# Designing a minibinder against PTS glucose transporter subunit IIA

A histidine lies amid hydrophobic side chains on one face of PTS glucose transporter subunit IIA, a bacterial protein that relays phosphate during sugar uptake. Here the target is the subunit from Bacillota, and the binder is a helical protein of 83 residues. All structures and binding outcomes below come from computational prediction, not measurement.

Target sequence: MFQFMKKKIELFTPAKCQVIPIHEVEDAVFSQKVVGDGCAILPYEDMICSPVNGEVTLVFRTNHAIGIKSVEGIELLIHIGIDTVELKGEGFENQVKLGDQVKVGTPLSKIDRAFIKEQGKSLQTPIVITNDYHVVQVEKGEKNVGALMMKVVKN

Starting design: SEEEEEREAVALRMALVLAFRIISYILKNEDKGEIDIELLKSAINFMEELLEAVEEAGDDEAAKYLKDLIDGLNEYLEEVEKR

Here is the predicted structure of the unmutated complex.
Amino acid sequence: MFQFMKKKIELFTPAKCQVIPIHEVEDAVFSQKVVGDGCAILPYEDMICSPVNGEVTLVFRTNHAIGIKSVEGIELLIHIGIDTVELKGEGFENQVKLGDQVKVGTPLSKIDRAFIKEQGKSLQTPIVITNDYHVVQVEKGEKNVGALMMKVVKN
Amino acid sequence: SEEEEEREAVALRMALVLAFRIISYILKNEDKGEIDIELLKSAINFMEELLEAVEEAGDDEAAKYLKDLIDGLNEYLEEVEKR
């Protein structure tokens, strides 16, 4: 009932990319929102940046996925590519470490998109909310880095 | 250091929370009689990613717990695929 009165929090594209709805992701754990509500991007460039101001709370050993808690309290998981854990870190150059403070546009990972594609992996990059927030708007289509990607409210 | 240990504990908590969410979702779908083999395979793969993160943190007990959950999911997958 009061959702239309809640403050909408804006999240921004981590790269020049295509923004796609989460249900179009080619991995069921993401597309069925088991991990969380969200969207995905298909990056057109190799630098993946933070979509929020906040703190890095998780960096996977293989650097293909990064967790961030925003200043507003949103917990995000950015999972770069599908099945990219299988690359064992090859193609990913980490730009941050656990505990780092980040802003919208702060580099998180430099990825080798050509190598990742050559290994047969999808570049679809789910950006999912893992705590008590949900998406109320997704800005689908082609975007420059730092453009409005989605709007989120507290549950 | 204490800071490093505290950050490792946060990462572990996140991994366990996500693991429980995945398990709960699968069990809820089973209770409805909705068996989605593609989802089960996808969930197992993601759980293995979480296990690798926990193993990197060096928490052997948490890693064993996640491995037991993954083994249970694999056993369930085998049962479903035999039907």

That histidine is the target's His79. Glu49, on the binder's second helix, hydrogen-bonds to it and to target His64, while binder Phe46 nestles among target Val29, Phe30, Val35 and Leu77. The first helix runs from target Leu98 to Val34. Each trial makes replacements in the working design, the best binder so far, and is judged against it.

## The target's Asp27 to Val35 stretch

Trial 1 makes four replacements: Val10 to Ser, Leu39 to Tyr, Ser42 to Met and Glu56 to Tyr. On the target, Val10 grazes Thr57, Leu39 rests on Ala28 and Gln32, Ser42 hydrogen-bonds to Asp27 and the Val29 backbone, and Glu56 pairs with Arg61. Predicted affinity is far lower. Met42 lies against target Asp27 without the serine's hydrogen bonds, and Tyr56 gives up the salt bridge. Either loss could contribute.

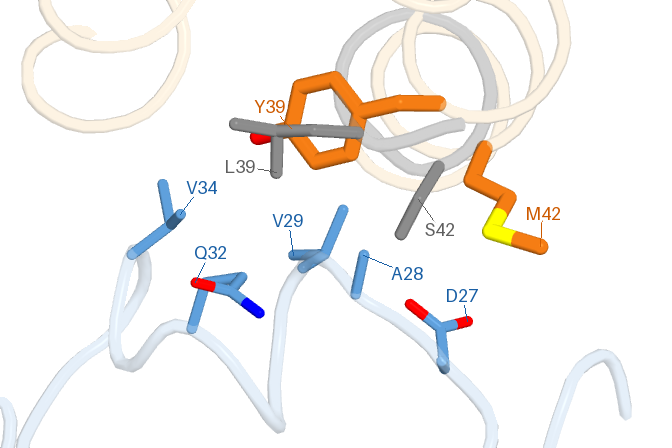
Leu39 to Tyr and Ser42 to Met near target Asp27, Ala28, Val29 and Gln32, with old side chains gray, new ones orange and target residues blue. Dashes in these pictures mark polar contacts in a single prediction; the text goes by what most predictions agree on, which may be fewer bonds.

In trial 2, Arg21 and Ile22 each become Ala. Arg21 hydrogen-bonds to the target backbone at Val35 and Thr130, and Ile22 touches target Val34. Computed binding goes down. Ala21 only brushes that valine, and Ala22 has no lasting contact. A methyl group is probably too short to bridge the gap at one or both positions.

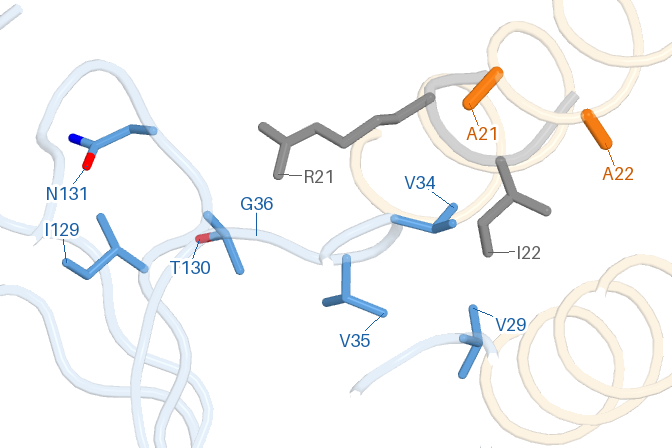
Arg21 to Ala and Ile22 to Ala near target Val34, Val35 and Thr130.

Trial 3 changes Ser42 to Ile, beside target Asp27, Ala28 and Val29, and Glu56 to Gln, opposite target Arg61. By the model, this variant is much less likely to bind. It has no reliable placement, so new contacts cannot be read. Serine sits close enough to bond to the target backbone, which suggests little room for a branched side chain.

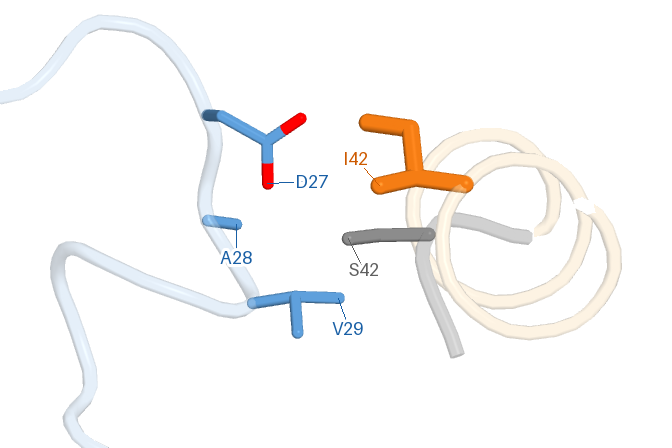
Ser42 to Ile beside target Asp27, Ala28 and Val29.

Trial 4 combines Asp36 to Ser, Glu38 to Met, Leu39 to Tyr and Ser42 to Phe. Asp36 hydrogen-bonds to target Gln32, Glu38 skims target Ala28, and Leu39 and Ser42 both lean on that alanine. The set is predicted to impair binding severely, and the model cannot dock it with confidence. Two new rings may crowd this closely fitted patch.

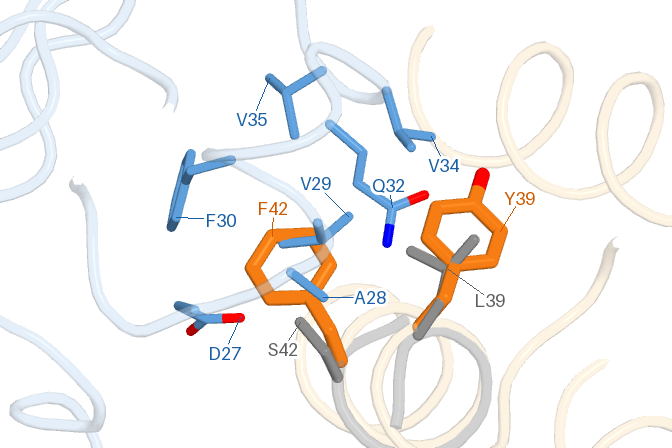
Ser42 to Phe and Leu39 to Tyr, superimposed on the working design's pose, near target Asp27, Ala28, Val29 and Gln32.

Trial 5 brings Arg21 to His, Ala43 to Ser and Phe46 to Arg. Arg21 reaches the target backbone, Ala43 lightly touches target Val29, and Phe46 fills the hydrophobic pocket beside it. Computed binding falls steeply, leaving the binder's position uncertain. Burying a charge among nonpolar side chains is a likely cost, though shortening residue 21 may add to it.

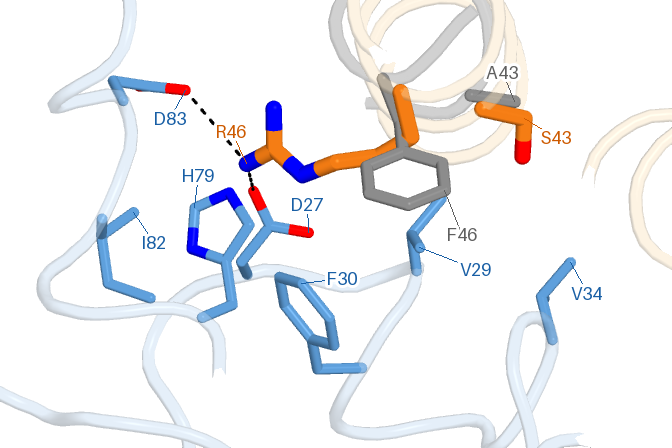
Phe46 to Arg and Ala43 to Ser near target Val29, Phe30 and His79.

Trial 6 tests Asp36 to Gln, Ser42 to Met, Phe46 to Val and Glu56 to Ala. The old residues meet, respectively, the target's Gln32, Asp27 to Val29, hydrophobic pocket and Arg61. Predicted affinity is much lower, with no trustworthy arrangement of the complex. Valine plausibly underfills the pocket while methionine overfills the space next door.

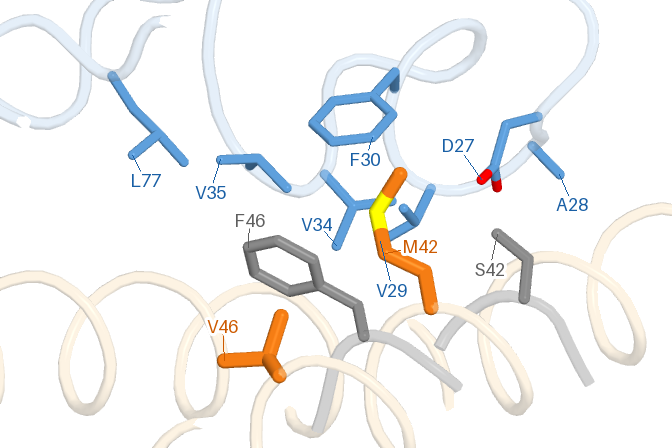
Ser42 to Met and Phe46 to Val, overlaid on the working design's pose, near target Asp27, Val29, Phe30, Val35 and Leu77.

## The rim and the hydrophobic pocket

Trial 7 introduces Arg7 to Tyr, Arg21 to Phe, Asn45 to Gln and Glu52 to Gln. On the target, Arg7 lies against Leu98 and Gly99, Arg21 bonds to the backbone, Asn45 grazes Asp83, and Glu52 pairs with Arg61. The model finds binding far less likely and settles on no dependable pose. Phenylalanine cannot donate arginine's hydrogen bonds, and glutamine cannot form a salt bridge, so several losses may add up.

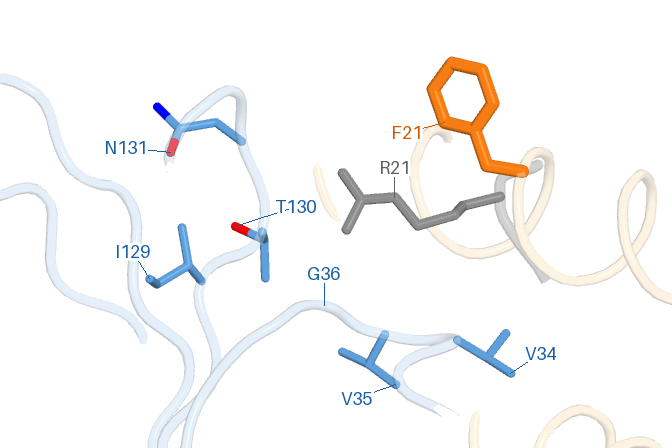
Arg21 to Phe, placed on the working design's pose, near target Val34, Val35 and Thr130.

Trial 8 pairs Asp36 to Gln, at the hydrogen bond to target Gln32, with Phe46 to Leu, in the pocket. Together they are predicted to impair binding. Gln36 keeps the hydrogen bond, but Leu46 reaches only target Val29, losing Phe30, Val35 and Leu77. This points to the pocket as the cause: it seems to need the ring's size as well as its hydrophobicity.

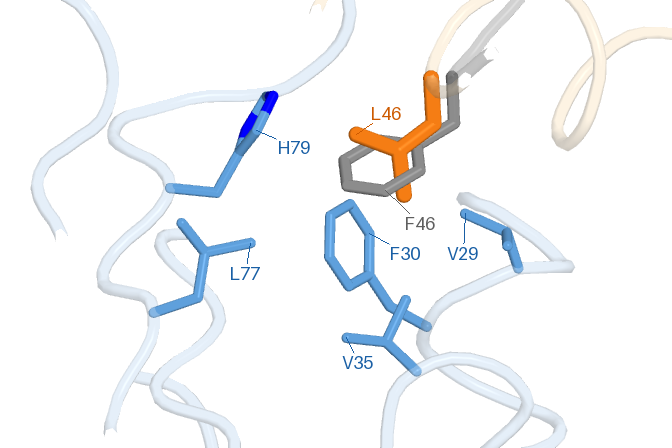
Phe46 to Leu among target Val29, Phe30, Val35 and Leu77.

Trial 9 changes Ile22 to Ala, opposite target Val34, and Leu39 to Ile, against target Ala28 and Gln32. Predicted affinity is lower. Ile39 keeps leucine's partners, but Ala22 again loses touch with the target, and the hydrogen bonds from binder Asp36 to target Gln32 and from binder Ser42 to target Val29 disappear. Taken with trial 2, this suggests that position 22 needs more than a methyl group.

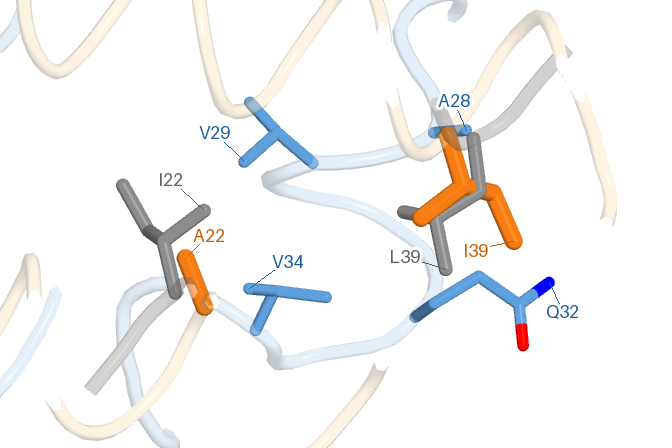
Leu39 to Ile and Ile22 to Ala near target Ala28, Gln32 and Val34.

Trial 10 makes Ala43 to Arg and Leu50 to Gln, where the old residues only skim target Val29 and Phe60, respectively. Computed binding drops sharply, and no convincing complex emerges. Such faint contacts do not explain the result. Polar side chains here may disturb the hydrophobic interface or the binder's own core.

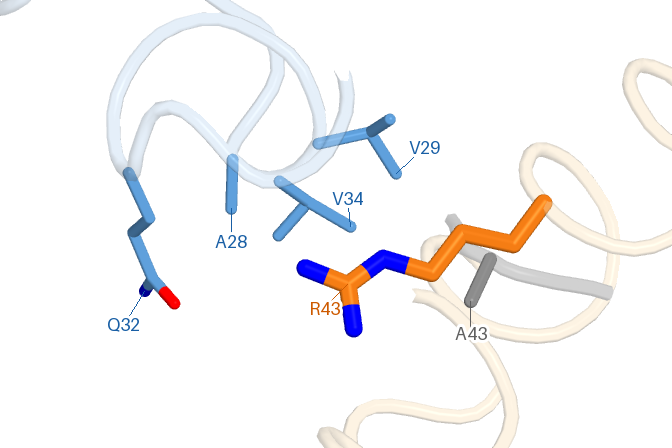
Ala43 to Arg near target Ala28, Val29, Gln32 and Val34.

## Around target Arg61 and the neighboring strands

Trial 11 combines Asp36 to Ser, Leu39 to Phe, Glu52 to Asp and Glu56 to Gln. The first two positions contact target Gln32, and the glutamates form salt bridges with target Arg61. Predicted affinity is about the same, and the working design stays. Ser36 loses contact, but Phe39 spreads over target Ala28, Val29 and Val34. Asp52 keeps its salt bridge, and Gln56 bonds to the target's Val59 backbone. Gln56 and Ser36 are thus tolerated here, which strengthens the suspicion that bulk at position 42 hurt trials 3 and 4.

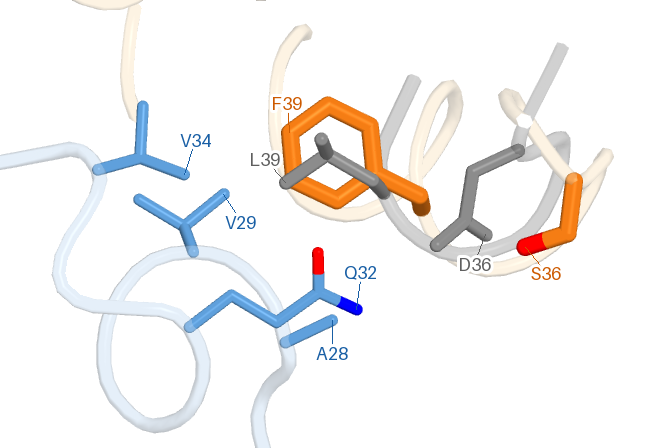
Leu39 to Phe and Asp36 to Ser near target Ala28, Val29, Gln32 and Val34.

Trial 12 changes Ala15 to Ile, where there is no stable target contact, and Glu56 to Trp, at the salt bridge with target Arg61. The pair is predicted to improve binding greatly and enters the working design. Ile15 reaches target Leu58, Trp56 lies against the arginine, and binder Leu18 and Ile22 now touch target Val35. Added hydrophobic burial and a possible cation–π interaction could both help, but their shares cannot be separated. Tyr56 also touched the arginine in trial 1, where Met42 may have masked any benefit.

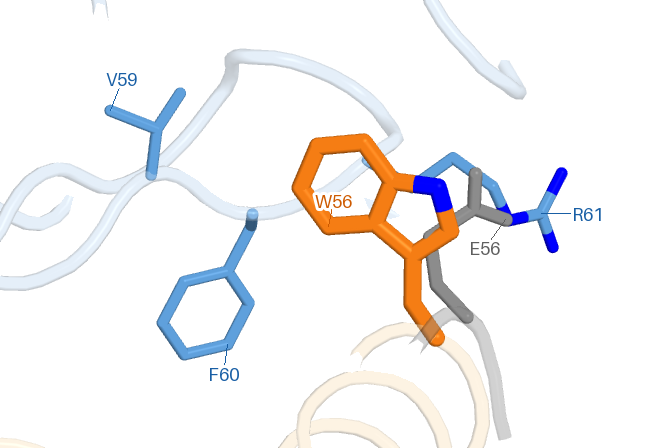
Glu56 to Trp near target Val59, Phe60 and Arg61.

Trial 13 makes Arg7 to Leu, Met14 to Arg, Ile22 to Val and Ser42 to Ala. In the updated complex, Arg7 pairs with target Glu55, Met14 touches target Gly67 and Thr130, Ile22 meets target Val29, Val34 and Val35, and Ser42 retains its hydrogen bonds. Computed binding goes up, and all four are carried forward.

Arg14 hydrogen-bonds to target Thr57, Thr130 and the Leu76 backbone, a polar network that methionine cannot make and a plausible source of the gain. Leu7 covers target Leu98 and Gly99, and Val22 keeps target Val34. Ala42 fits against target Ala28 and Val29, suggesting that smallness matters more there than hydrogen bonding.

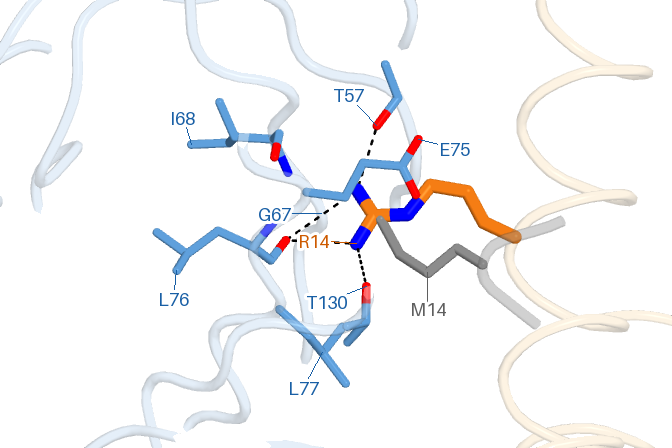
Met14 to Arg among target Thr57, Gly67, Glu75, Leu76 and Thr130.

Trial 14 tries Asn29 to Ile, Glu52 to Asp and Ala53 to Thr. Asn29 has no regular target partner, Glu52 now only brushes target Thr62 and Val85, and Ala53 grazes target Phe60. By the model, the variant is more likely to bind, and it becomes the working design. Asp52 restores the salt bridge to target Arg61, while Thr53 bonds to that residue's backbone and rests on target Phe60. Ile29 makes no steady contact, so the gain probably comes from the pair gripping this loop.

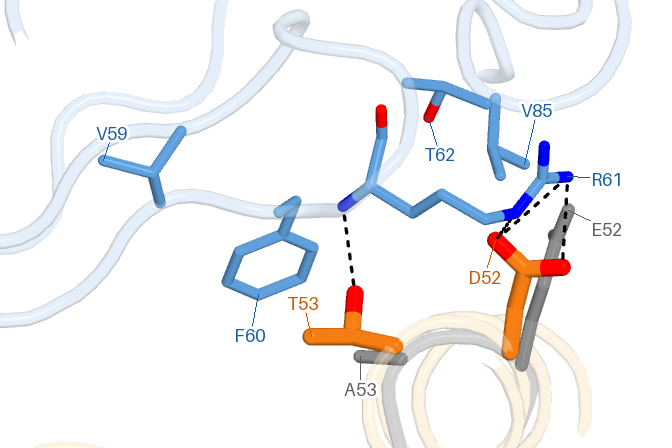
Glu52 to Asp and Ala53 to Thr near target Phe60, Arg61, Thr62 and Val85.

## Along the binder's first helix

Trial 15 changes Tyr25 to Asn and Leu27 to Gln. Tyr25 touches target Val34 and bonds to the target's Gln32 backbone, while Leu27 is not engaged. Computed binding is essentially unchanged, and neither replacement is kept. Asn25 still touches the valine and bonds to its backbone instead, apparently an even exchange. Gln27 stays out of the interface.

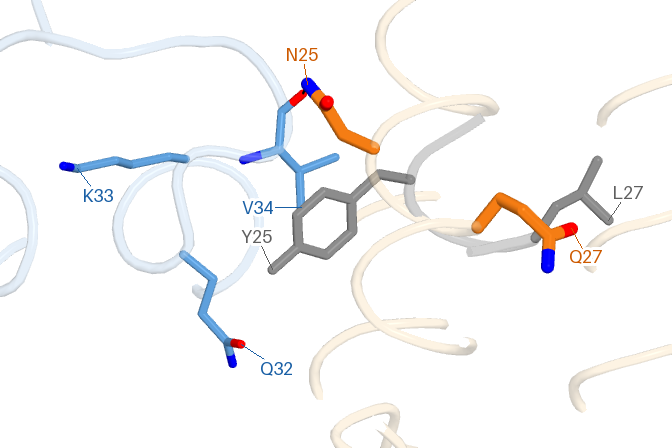
Tyr25 to Asn and Leu27 to Gln, shown with target Gln32, Lys33 and Val34.

Trial 16 pairs Arg21 to His with Leu50 to Tyr. Arg21 bonds to the target's Val35 backbone and lies on target Thr130, and Leu50 now rests on target Phe60. Predicted affinity is far lower. Tyr50 keeps its partner, but His21 loses the hydrogen bond and scarcely reaches the threonine. Binder Arg14 also loses its bond to target Thr57 and sits near the like charge of target Lys69, though that happened harmlessly in trial 15. Histidine's short reach is a likelier cause, with tyrosine's bulk another possibility.

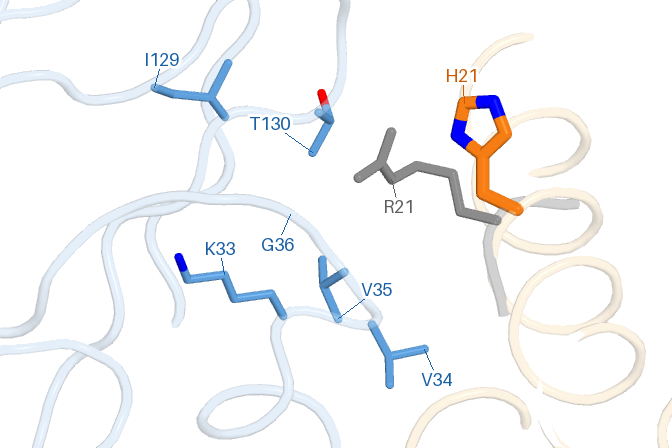
Arg21 to His near target Val34, Val35 and Thr130.

Trial 17 makes Leu18 to Ile, Glu30 to Lys and Asp59 to Ser. Of these, only Leu18 consistently touches the target, at Thr130. The model sees little difference in binding, so the working design stands. Ile18 keeps the same contact and the other two remain unengaged, which may explain the tolerance.

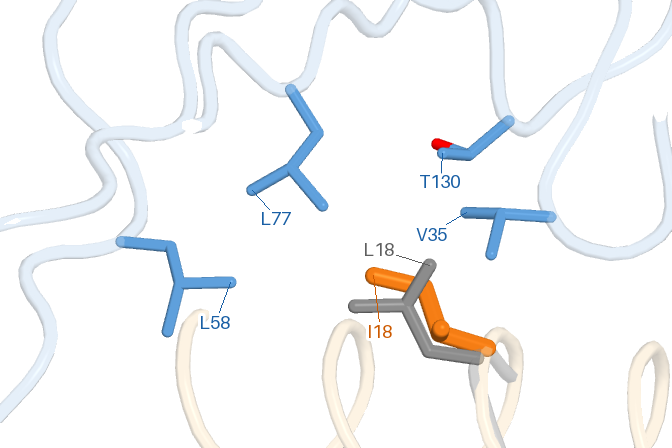
Leu18 to Ile near target Val35, Leu58, Leu77 and Thr130.

## What the target wants from a binder

The best design is that of trial 14, which also carries the replacements of trials 12 and 13. Its interface is modelled with confidence, and its predicted affinity is far higher than the starting design's.

Final design: SEEEEELEAVALRRILVLAFRVISYILKIEDKGEIDIELLKAAINFMEELLDTVEWAGDDEAAKYLKDLIDGLNEYLEEVEKR

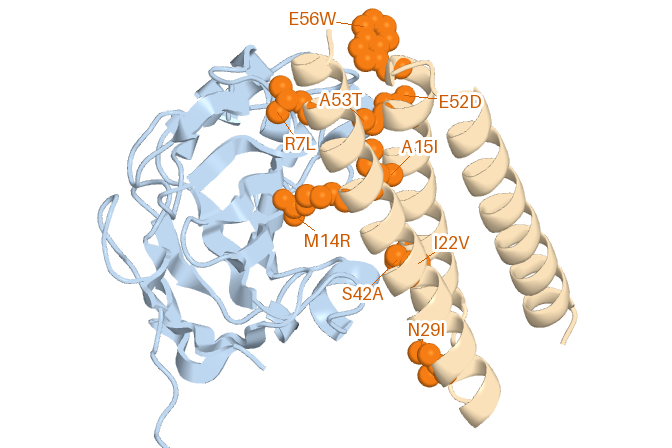
The final complex, with the target pale blue, the binder pale orange and side chains that differ from the start as orange spheres.

On the binder's second helix, the predictions favor Phe46 filling the target's hydrophobic pocket, with a small residue, Ala or Ser, at position 42. Glu49 bonds to target His64 and His79, although no trial tests its importance. Around target Phe60 and Arg61, the favored combination is nonpolar Leu50, acidic Asp52, hydrogen-bonding Thr53 and aromatic Trp56.

On the first helix, they favor Arg14 and Arg21, long hydrogen-bond donors that reach the target backbone, with Ile15 against target Leu58 and Val or Ile at position 22 against target Val34. Binder positions 18, 25 and 39 appear more tolerant.

The predictions argue against bulk at binder position 42, a smaller or charged residue at 46, loss of Arg21, alanine at 22, and the polar pair Arg43 and Gln50. Because every trial combines replacements, these preferences are inferences, strongest where a pattern recurs.